Recognition of a bacterial peptidyl-prolyl isomerase by a designed nanobody

The target was a bacterial peptidyl-prolyl cis-trans isomerase, taken as this sequence: MAEITTESGLIYEDVTPGTGDEAKAGQRVSVHYTGWLTDGTKFDSSKDRNDPFAFPLGAGHVIKGWDEGVQGMKTGGVRKLTIPPHLGYGARGAGGVIPPNATLVFEVELLQVS

The starting binder was a nanobody with this sequence: QVQLQESGGGLVQAGGSLRLSCAASGSIRSISVMGWYRQAPGKEREFVAAIFSAGGTLYRDSVKGRFTISRDNAKNTVYLQMNSLKPEDTAVYYCAAIILIRRGGFAYWGQGTQVTVSS

Here is the predicted structure of the unmutated complex.
Amino acid sequence: MAEITTESGLIYEDVTPGTGDEAKAGQRVSVHYTGWLTDGTKFDSSKDRNDPFAFPLGAGHVIKGWDEGVQGMKTGGVRKLTIPPHLGYGARGAGGVIPPNATLVFEVELLQVS
Amino acid sequence: QVQLQESGGGLVQAGGSLRLSCAASGSIRSISVMGWYRQAPGKEREFVAAIFSAGGTLYRDSVKGRFTISRDNAKNTVYLQMNSLKPEDTAVYYCAAIILIRRGGFAYWGQGTQVTVSS
């Protein structure tokens, strides 16, 4: 699928289209993910822990780029998200481990919508 | 809720070594990063070292080569081996557990352990 830039500045690409239920705001979703900085540093992965992550989509529990970027995925799908700083950790970064003004790259696999 | 308990602080002569421990308990599955931060009197809390869930490590430049962060997954414990200690390393050292995908970079903090390096 082609890379899409949304009005917010989020960039996404469906690496693998899903075939199942579509994720919508207000639903609970379960995902596997891996996150990188643009220099290739992997900073997090649920796959490394073998522990899918679940959250209420669109509810402000996760960074803004996820709340926007996971919407519209279908189960079985894999989406690459390139998240500009204002949809991630902004100018402040996160605890010295995510630098200020970082662009984040994620691959997110949607496992379940409920 | 995540609880963090630091130990291993104390008084040591310059050039000496200490090993700090941070045991994590509670809802620890979503933790992305475990790390150490420190705060000297009158100064802001500063990053010291971190270990990512993926195994990578990161160090403040002033401690690189002297401090080593490691993890024992069976004990859910993170260690900071501090060698070649200097008086400027004197601070309260805090363990932190960070859930990076949570909005705001949500973090749990321990209560801190004092490290004092005498000249």

The site was an aromatic pocket formed by target Tyr33, Phe53, Trp66 and Phe106, next to a nonpolar patch of target Phe43, Val97 and Ile98. The binder's third complementarity-determining region (CDR3) placed Ile101 in the pocket and Leu100 on the patch, which Phe52 and Leu58 of its CDR2 also touched. Binder Arg29, Ser32 and Ser53 faced a charged rim of target Asp44, Arg49 and Asp51. Residues are numbered sequentially along each chain, without an antibody numbering scheme.

All structures and mutational effects were obtained by computation, and none by experiment. Each trial was compared with its parent sequence, the best design up to that point, and mutations were carried forward only when they improved on it.

In trial 1, the complex bearing Leu100His + Ile101Leu was predicted to be looser than that of the parent sequence. The original CDR3 residues had covered the patch and filled the pocket, with backbone hydrogen bonds to target Ile63 and Tyr89. The variant could not be placed reliably on the target. A polar histidine may have suited the patch poorly, or leucine may have fitted the pocket less well, but the two effects were not separated.

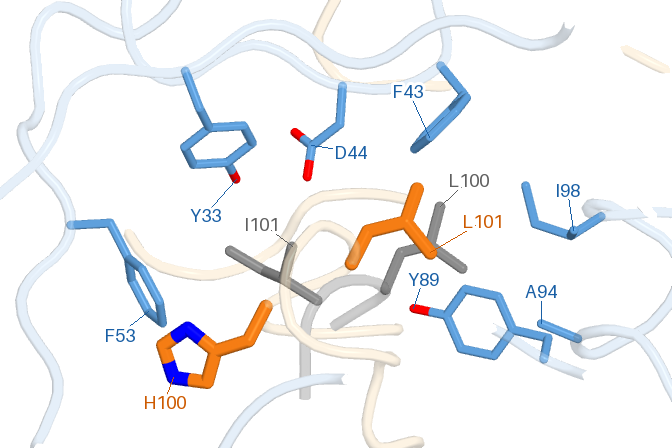
Leu100His + Ile101Leu laid onto the parent's pose near target Phe43, Phe53 and Tyr89, with old side chains gray, new ones orange and target residues blue. Dashes in these pictures mark polar contacts in a single prediction; a bond that most other predictions lack is treated as absent in the text.

Predicted affinity was maintained following Arg29Tyr in trial 2. This CDR1 residue lost its salt bridge to target Asp51, but still lay against it and kept a backbone hydrogen bond to target Arg49. Elsewhere, binder Ser30 reached target Phe53 while binder Leu58 left target Val97. The charge pair appeared dispensable.

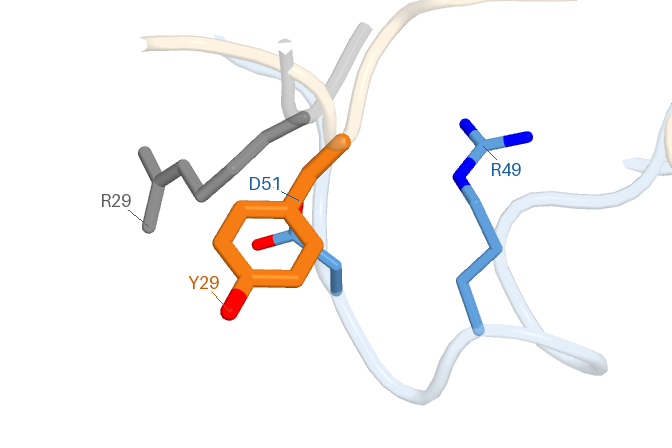
Arg29Tyr with target Arg49 and Asp51.

Ile101Val, in trial 3, seemed neutral for modelled binding. Valine, shorter by one carbon but also branched at the beta carbon, touched the same aromatic pocket walls and preserved the main-chain hydrogen bond with target Ile63. The bond to target Tyr89 was lost, while the backbone of binder Ile31 gained one to target Arg49.

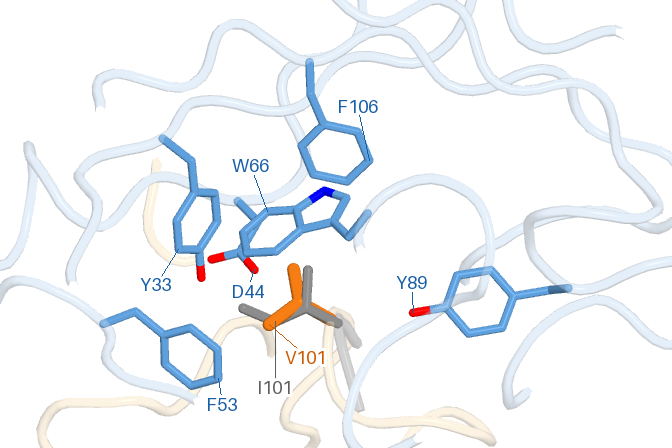
Ile101Val among target Tyr33, Phe53, Trp66 and Phe106.

With Arg103Pro in trial 4, the computed complex was about as tight as the parent's. The CDR3 arginine had lain along target Gly60, Val62 and Lys64, hydrogen-bonded to the backbone of target His61 and Val62, and paired with target Asp67. Proline merely rested against target His61 and Val62. The lost polar bonds may have been worth little, as is common where water competes for them.

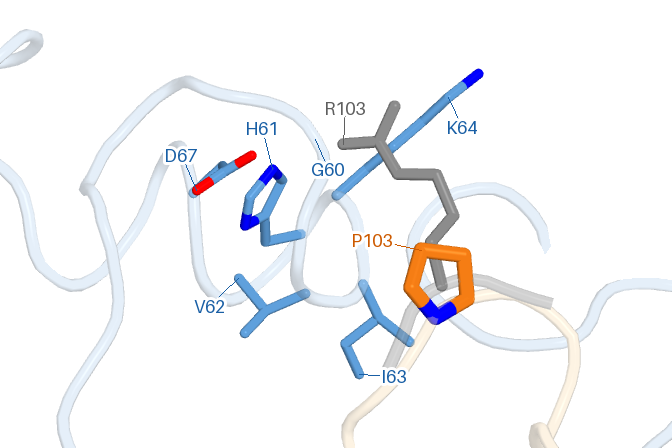
Arg103Pro beside target His61, Val62 and Asp67.

Expected affinity held steady after Ser30Met + Ser53Trp in trial 5. In CDR1, methionine settled against target Phe53, which serine had only grazed. In CDR2, tryptophan gave up a hydrogen bond to target Arg49 and lay against target Asp48 and Arg49, while binder Phe47 lost contact with target Val97. The added bulk brought no net benefit.

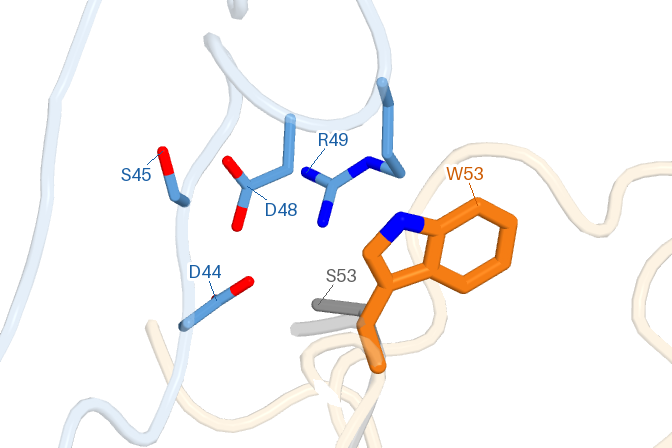
Ser53Trp with target Asp48 and Arg49.

In trial 6, Ile98Met appeared to leave predicted binding unchanged. The CDR3 isoleucine had no persistent partner, whereas methionine reached target Ala94. Binder Phe106 also met target Gly95 and Val97, and the backbone of binder Arg102 bonded to target Tyr89, but the salt bridge from binder Arg103 to target Asp67 disappeared.

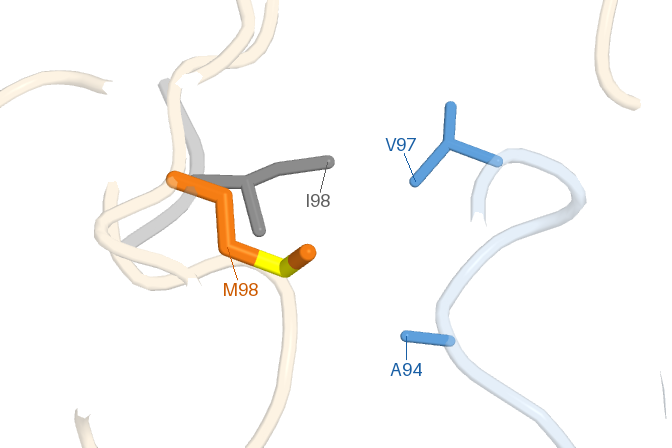
Binder Ile98Met near target Ala94 and Val97.

The complex bearing Ser32Tyr + Gly104Ser + Gly105Ser, in trial 7, was predicted to be looser than the parent's. Binder Ser32 in CDR1 had hydrogen-bonded to target Asp44, and both CDR3 glycines had brushed target Tyr89. No dependable arrangement emerged for the variant. Tyrosine may have crowded the rim, or the serines may have restricted the loop's conformation, but no single mutation could be blamed.

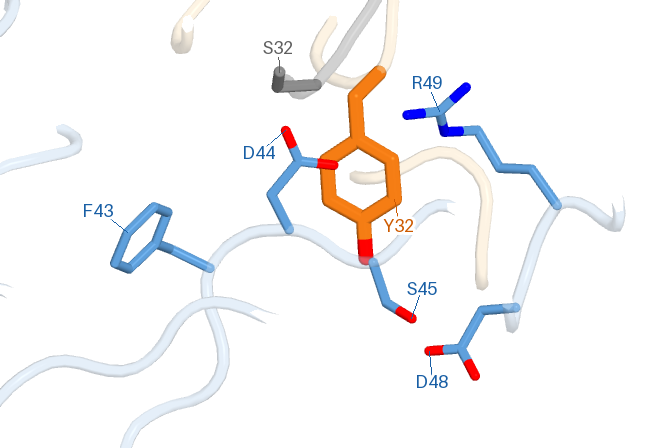
Ser32Tyr near target Phe43, Asp44 and Arg49.

Computed affinity was preserved following Ser53Gly in trial 8. Removing this CDR2 side chain abolished its hydrogen bond and packing with target Arg49, and binder Phe47 parted from target Val97. Since tryptophan had also been tolerated here in a double mutant, the serine's bond probably contributed little.

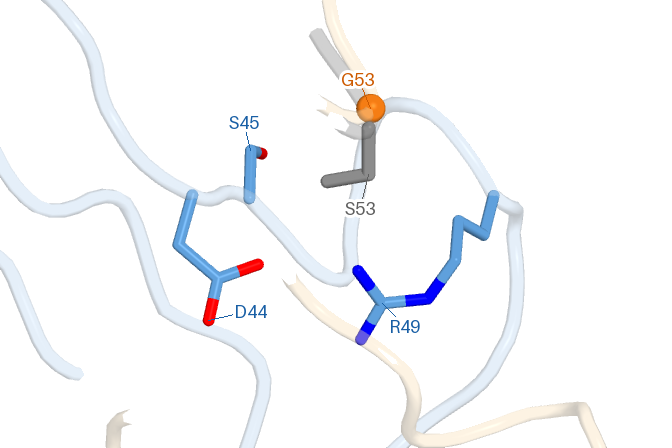
Ser53Gly with target Asp44, Ser45 and Arg49.

Leu58Gly, in trial 9, seemed to hurt modelled binding. The CDR2 leucine had rested on target Val97, and glycine offered nothing in its place. The contrast with the preceding glycine substitution suggested that covering this nonpolar surface mattered more than bonding to target Arg49.

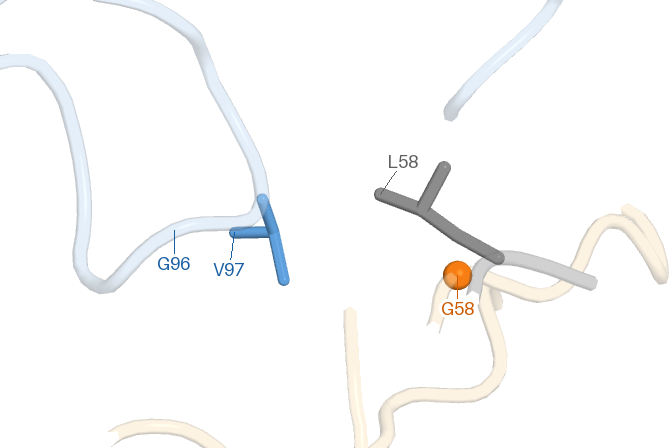
Leu58Gly beside target Gly96 and Val97.

In trial 10, the complex with Gly56Leu + Ile101Val was predicted to be tighter, and this variant became the parent sequence. Leucine extended CDR2 onto target Thr41, where glycine had made no lasting contact. Valine again occupied the pocket without the bond to target Tyr89, and binder Phe47 left target Val97. Because Ile101Val alone had been neutral, the gain probably came from the surface buried by the leucine, although cooperation between the two remained possible.

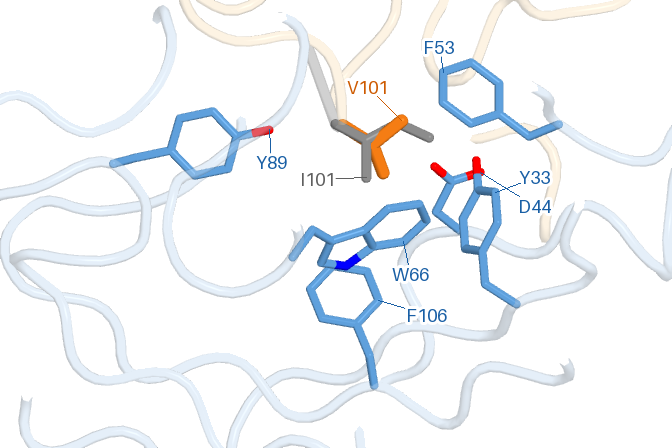
Ile101Val with target Tyr33, Trp66, Tyr89 and Phe106.

Relative to the new parent, predicted affinity was maintained after Arg102Tyr in trial 11. The CDR3 arginine had only skimmed target Phe53, His61, Val62 and Tyr89. Tyrosine made firmer contact with target Phe53, but this aromatic pairing gave no evident advantage by itself.

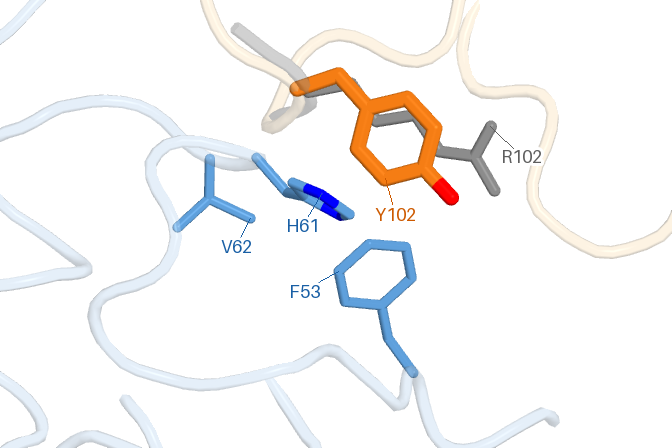
Arg102Tyr near target Phe53, His61 and Val62.

Ser32Lys, in trial 12, appeared to damage computed binding severely. Serine had hydrogen-bonded to target Asp44, and the lysine variant had no trustworthy docked arrangement. Although lysine could in principle pair with aspartate, its long side chain probably lacked room, and target Arg49 may have repelled it. A size limit would also fit the earlier loss with the variant containing Ser32Tyr.

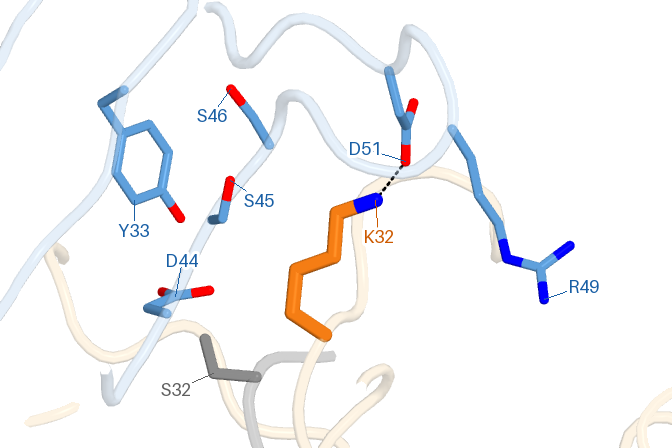
Ser32Lys near target Asp44, Arg49 and Asp51.

The complex bearing Ala54Val + Ile99Phe + Arg102Tyr, in trial 13, was modelled as tighter, and all three mutations were carried forward. In CDR2, alanine had touched only target Lys42, whereas valine also spread over target Phe43, Asp44 and Ser45. In CDR3, Phe99 had no stable partner where isoleucine had grazed target Phe53, binder Tyr102 again met that ring, and binder Ile98 gained target Val97. Valine's broader packing was a plausible cause, given that Arg102Tyr alone had been neutral, but its contribution was never isolated.

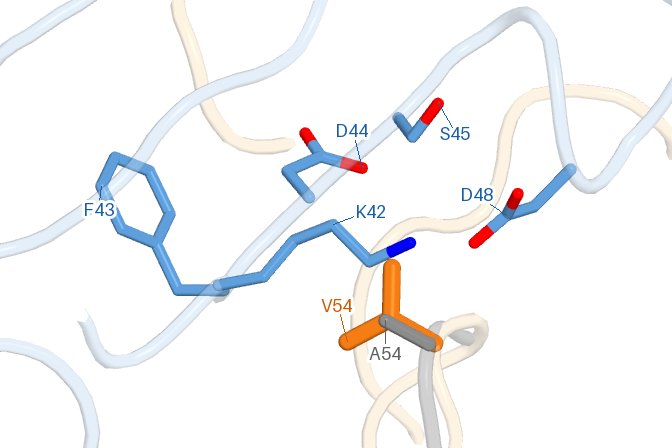
Ala54Val alongside target Lys42, Phe43, Asp44 and Ser45.

Expected affinity increased following Phe106Leu in the binder's CDR3 in trial 14, and the mutation joined the parent sequence. Neither side chain was in sustained contact with the target. Binder Val33 replaced binder Ile98 against target Val97, hinting at a shift of the loop, but the contacts did not explain the gain.

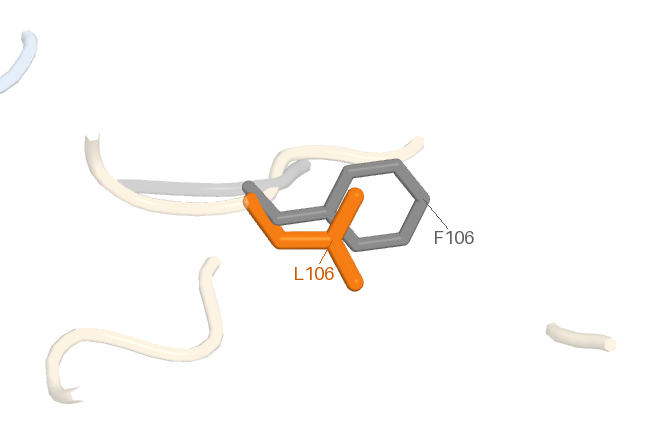
Binder Phe106Leu, with no target residue close enough to be drawn.

In trial 15, Leu100Val seemed to weaken predicted binding greatly. Valine retained the contacts with target Phe43 and Ile98 and the backbone bond to target Tyr89. It even packed against that tyrosine, to which the backbone of binder Tyr102 now also bonded. These contacts did not account for the loss, though the shorter, beta-branched side chain may have filled the space less snugly.

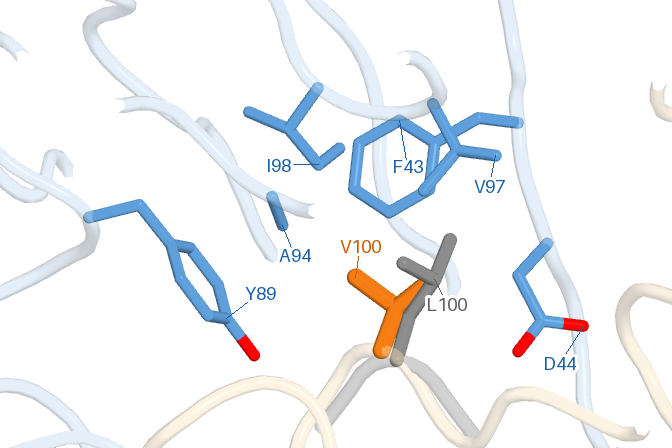
Leu100Val among target Phe43, Tyr89 and Ile98.

With Phe52Ile in trial 16, the computed complex was far looser than the parent's. Isoleucine still touched target Phe43 and Val97, but binder Val54 lost target Phe43. New contacts from binder Phe47 to target Gly96 and from the binder Val101 backbone to target Tyr89 did not compensate. A flat phenyl ring presumably matched the patch better than a branched aliphatic group.

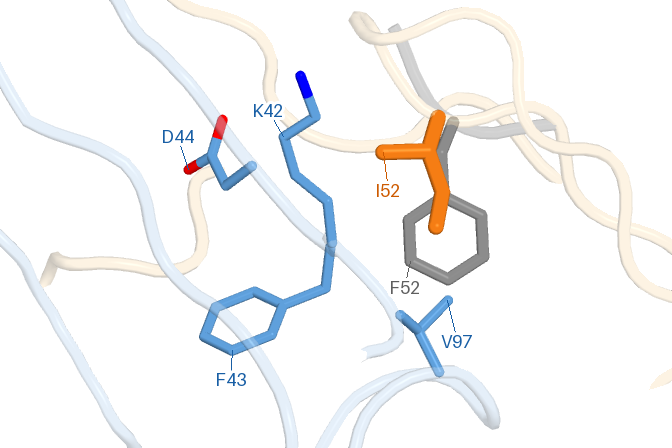
Phe52Ile with target Phe43 and Val97.

Predicted affinity was unchanged after Met34Thr in trial 17. Neither residue at this CDR1 position engaged the target consistently, and a new hydrogen bond from binder Arg29 to the backbone of target Asn50 brought no apparent benefit. Methionine was retained.

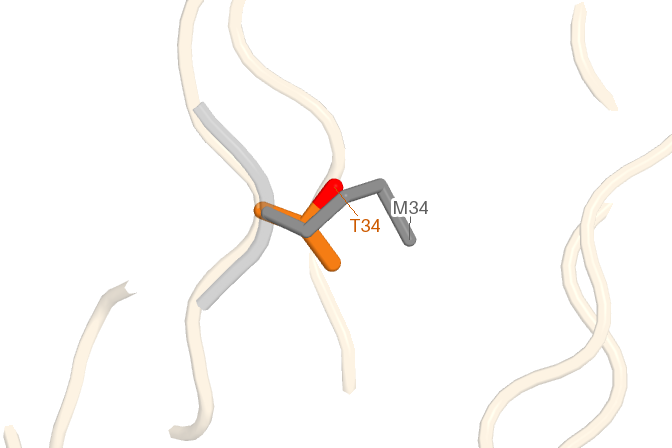
Met34Thr, with no target residue near enough to be shown.

Phe52Trp + Leu58Thr, in trial 18, appeared to hurt modelled binding badly. Tryptophan kept target Phe43 and Val97 and added target Ile98, while threonine lost target Val97 and scarcely reached target Gly96. Binder Phe47 and Val101 gained the same contacts as in trial 16, and binder Ser53 stopped packing against target Arg49. Losing the leucine probably cost something, as it had with Leu58Gly, so the effect of the larger ring remained uncertain.

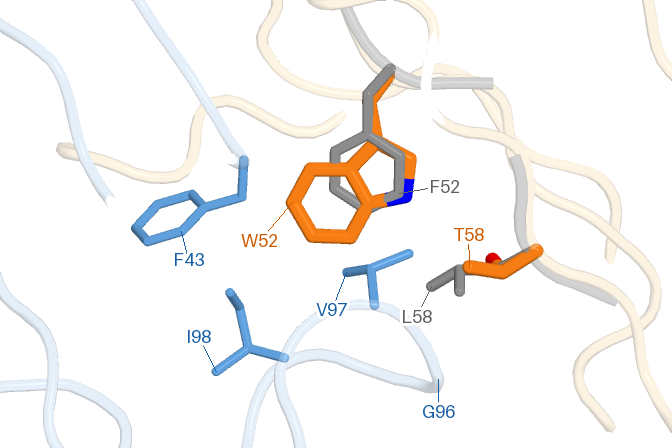
Phe52Trp + Leu58Thr with target Phe43, Gly96, Val97 and Ile98.

In trial 19, the complex bearing Gly105Tyr was predicted to be tighter, and the mutation was kept. Where the CDR3 glycine had hardly met target Tyr89, the new ring lay against target Tyr89 and Ala94, and its hydroxyl bonded to the backbone of target Gly95. Binder Ile98 regained target Val97, and the backbone bond to target Tyr89 passed from binder Leu100 to Val101. Tyrosine seemed to suit this vacant edge by supplying both a broad face and a polar tip.

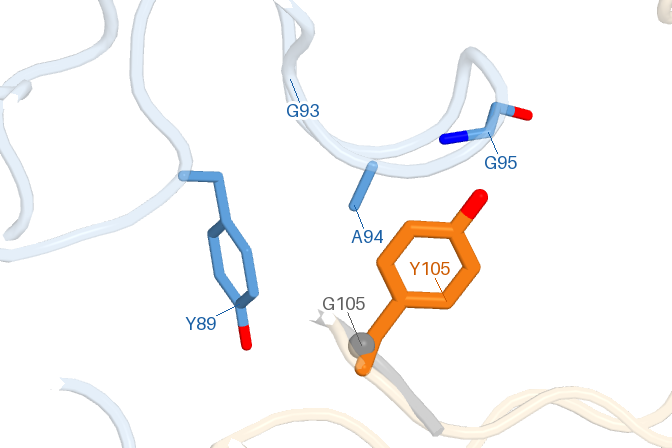
Gly105Tyr beside target Tyr89, Ala94 and Gly95.

The best design overall carried Ala54Val + Gly56Leu + Ile99Phe + Ile101Val + Arg102Tyr + Gly105Tyr + Phe106Leu. Its interface was modelled with confidence, and it was predicted to bind far better than the starting nanobody.

Its sequence was: QVQLQESGGGLVQAGGSLRLSCAASGSIRSISVMGWYRQAPGKEREFVAAIFSVGLTLYRDSVKGRFTISRDNAKNTVYLQMNSLKPEDTAVYYCAAIFLVYRGYLAYWGQGTQVTVSS

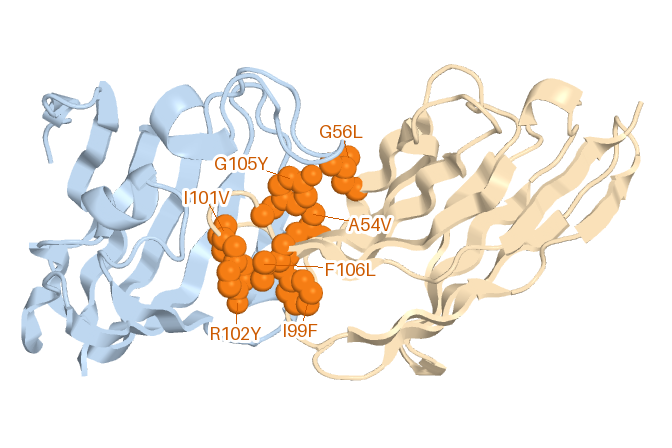
The whole final complex, with the target pale blue, the binder pale orange and side chains that differ from the start shown as orange spheres.

Taken together, the predictions favored a binder that occupied the aromatic pocket with isoleucine or valine at position 101 and closely matched the patch of target Phe43, Val97 and Ile98. That patch was best served by binder Phe52, Leu58 and Leu100, while the small Ser32 suited target Asp44. Gains came around this core, with leucine at binder position 56 reaching target Thr41, tyrosine at 105 covering target Tyr89 and Ala94, and possibly valine at 54. Leucine at binder position 106 was also preferred, for no clear reason. Binder positions 29, 53 and 103 tolerated the loss of their polar contacts.

The predictions argued against long or bulky residues at binder position 32, against stripping the nonpolar side chain from 58, and against smaller beta-branched replacements at 52 and 100. At those last two positions, touching the same target residues was not enough, and the shape of the side chain appeared decisive.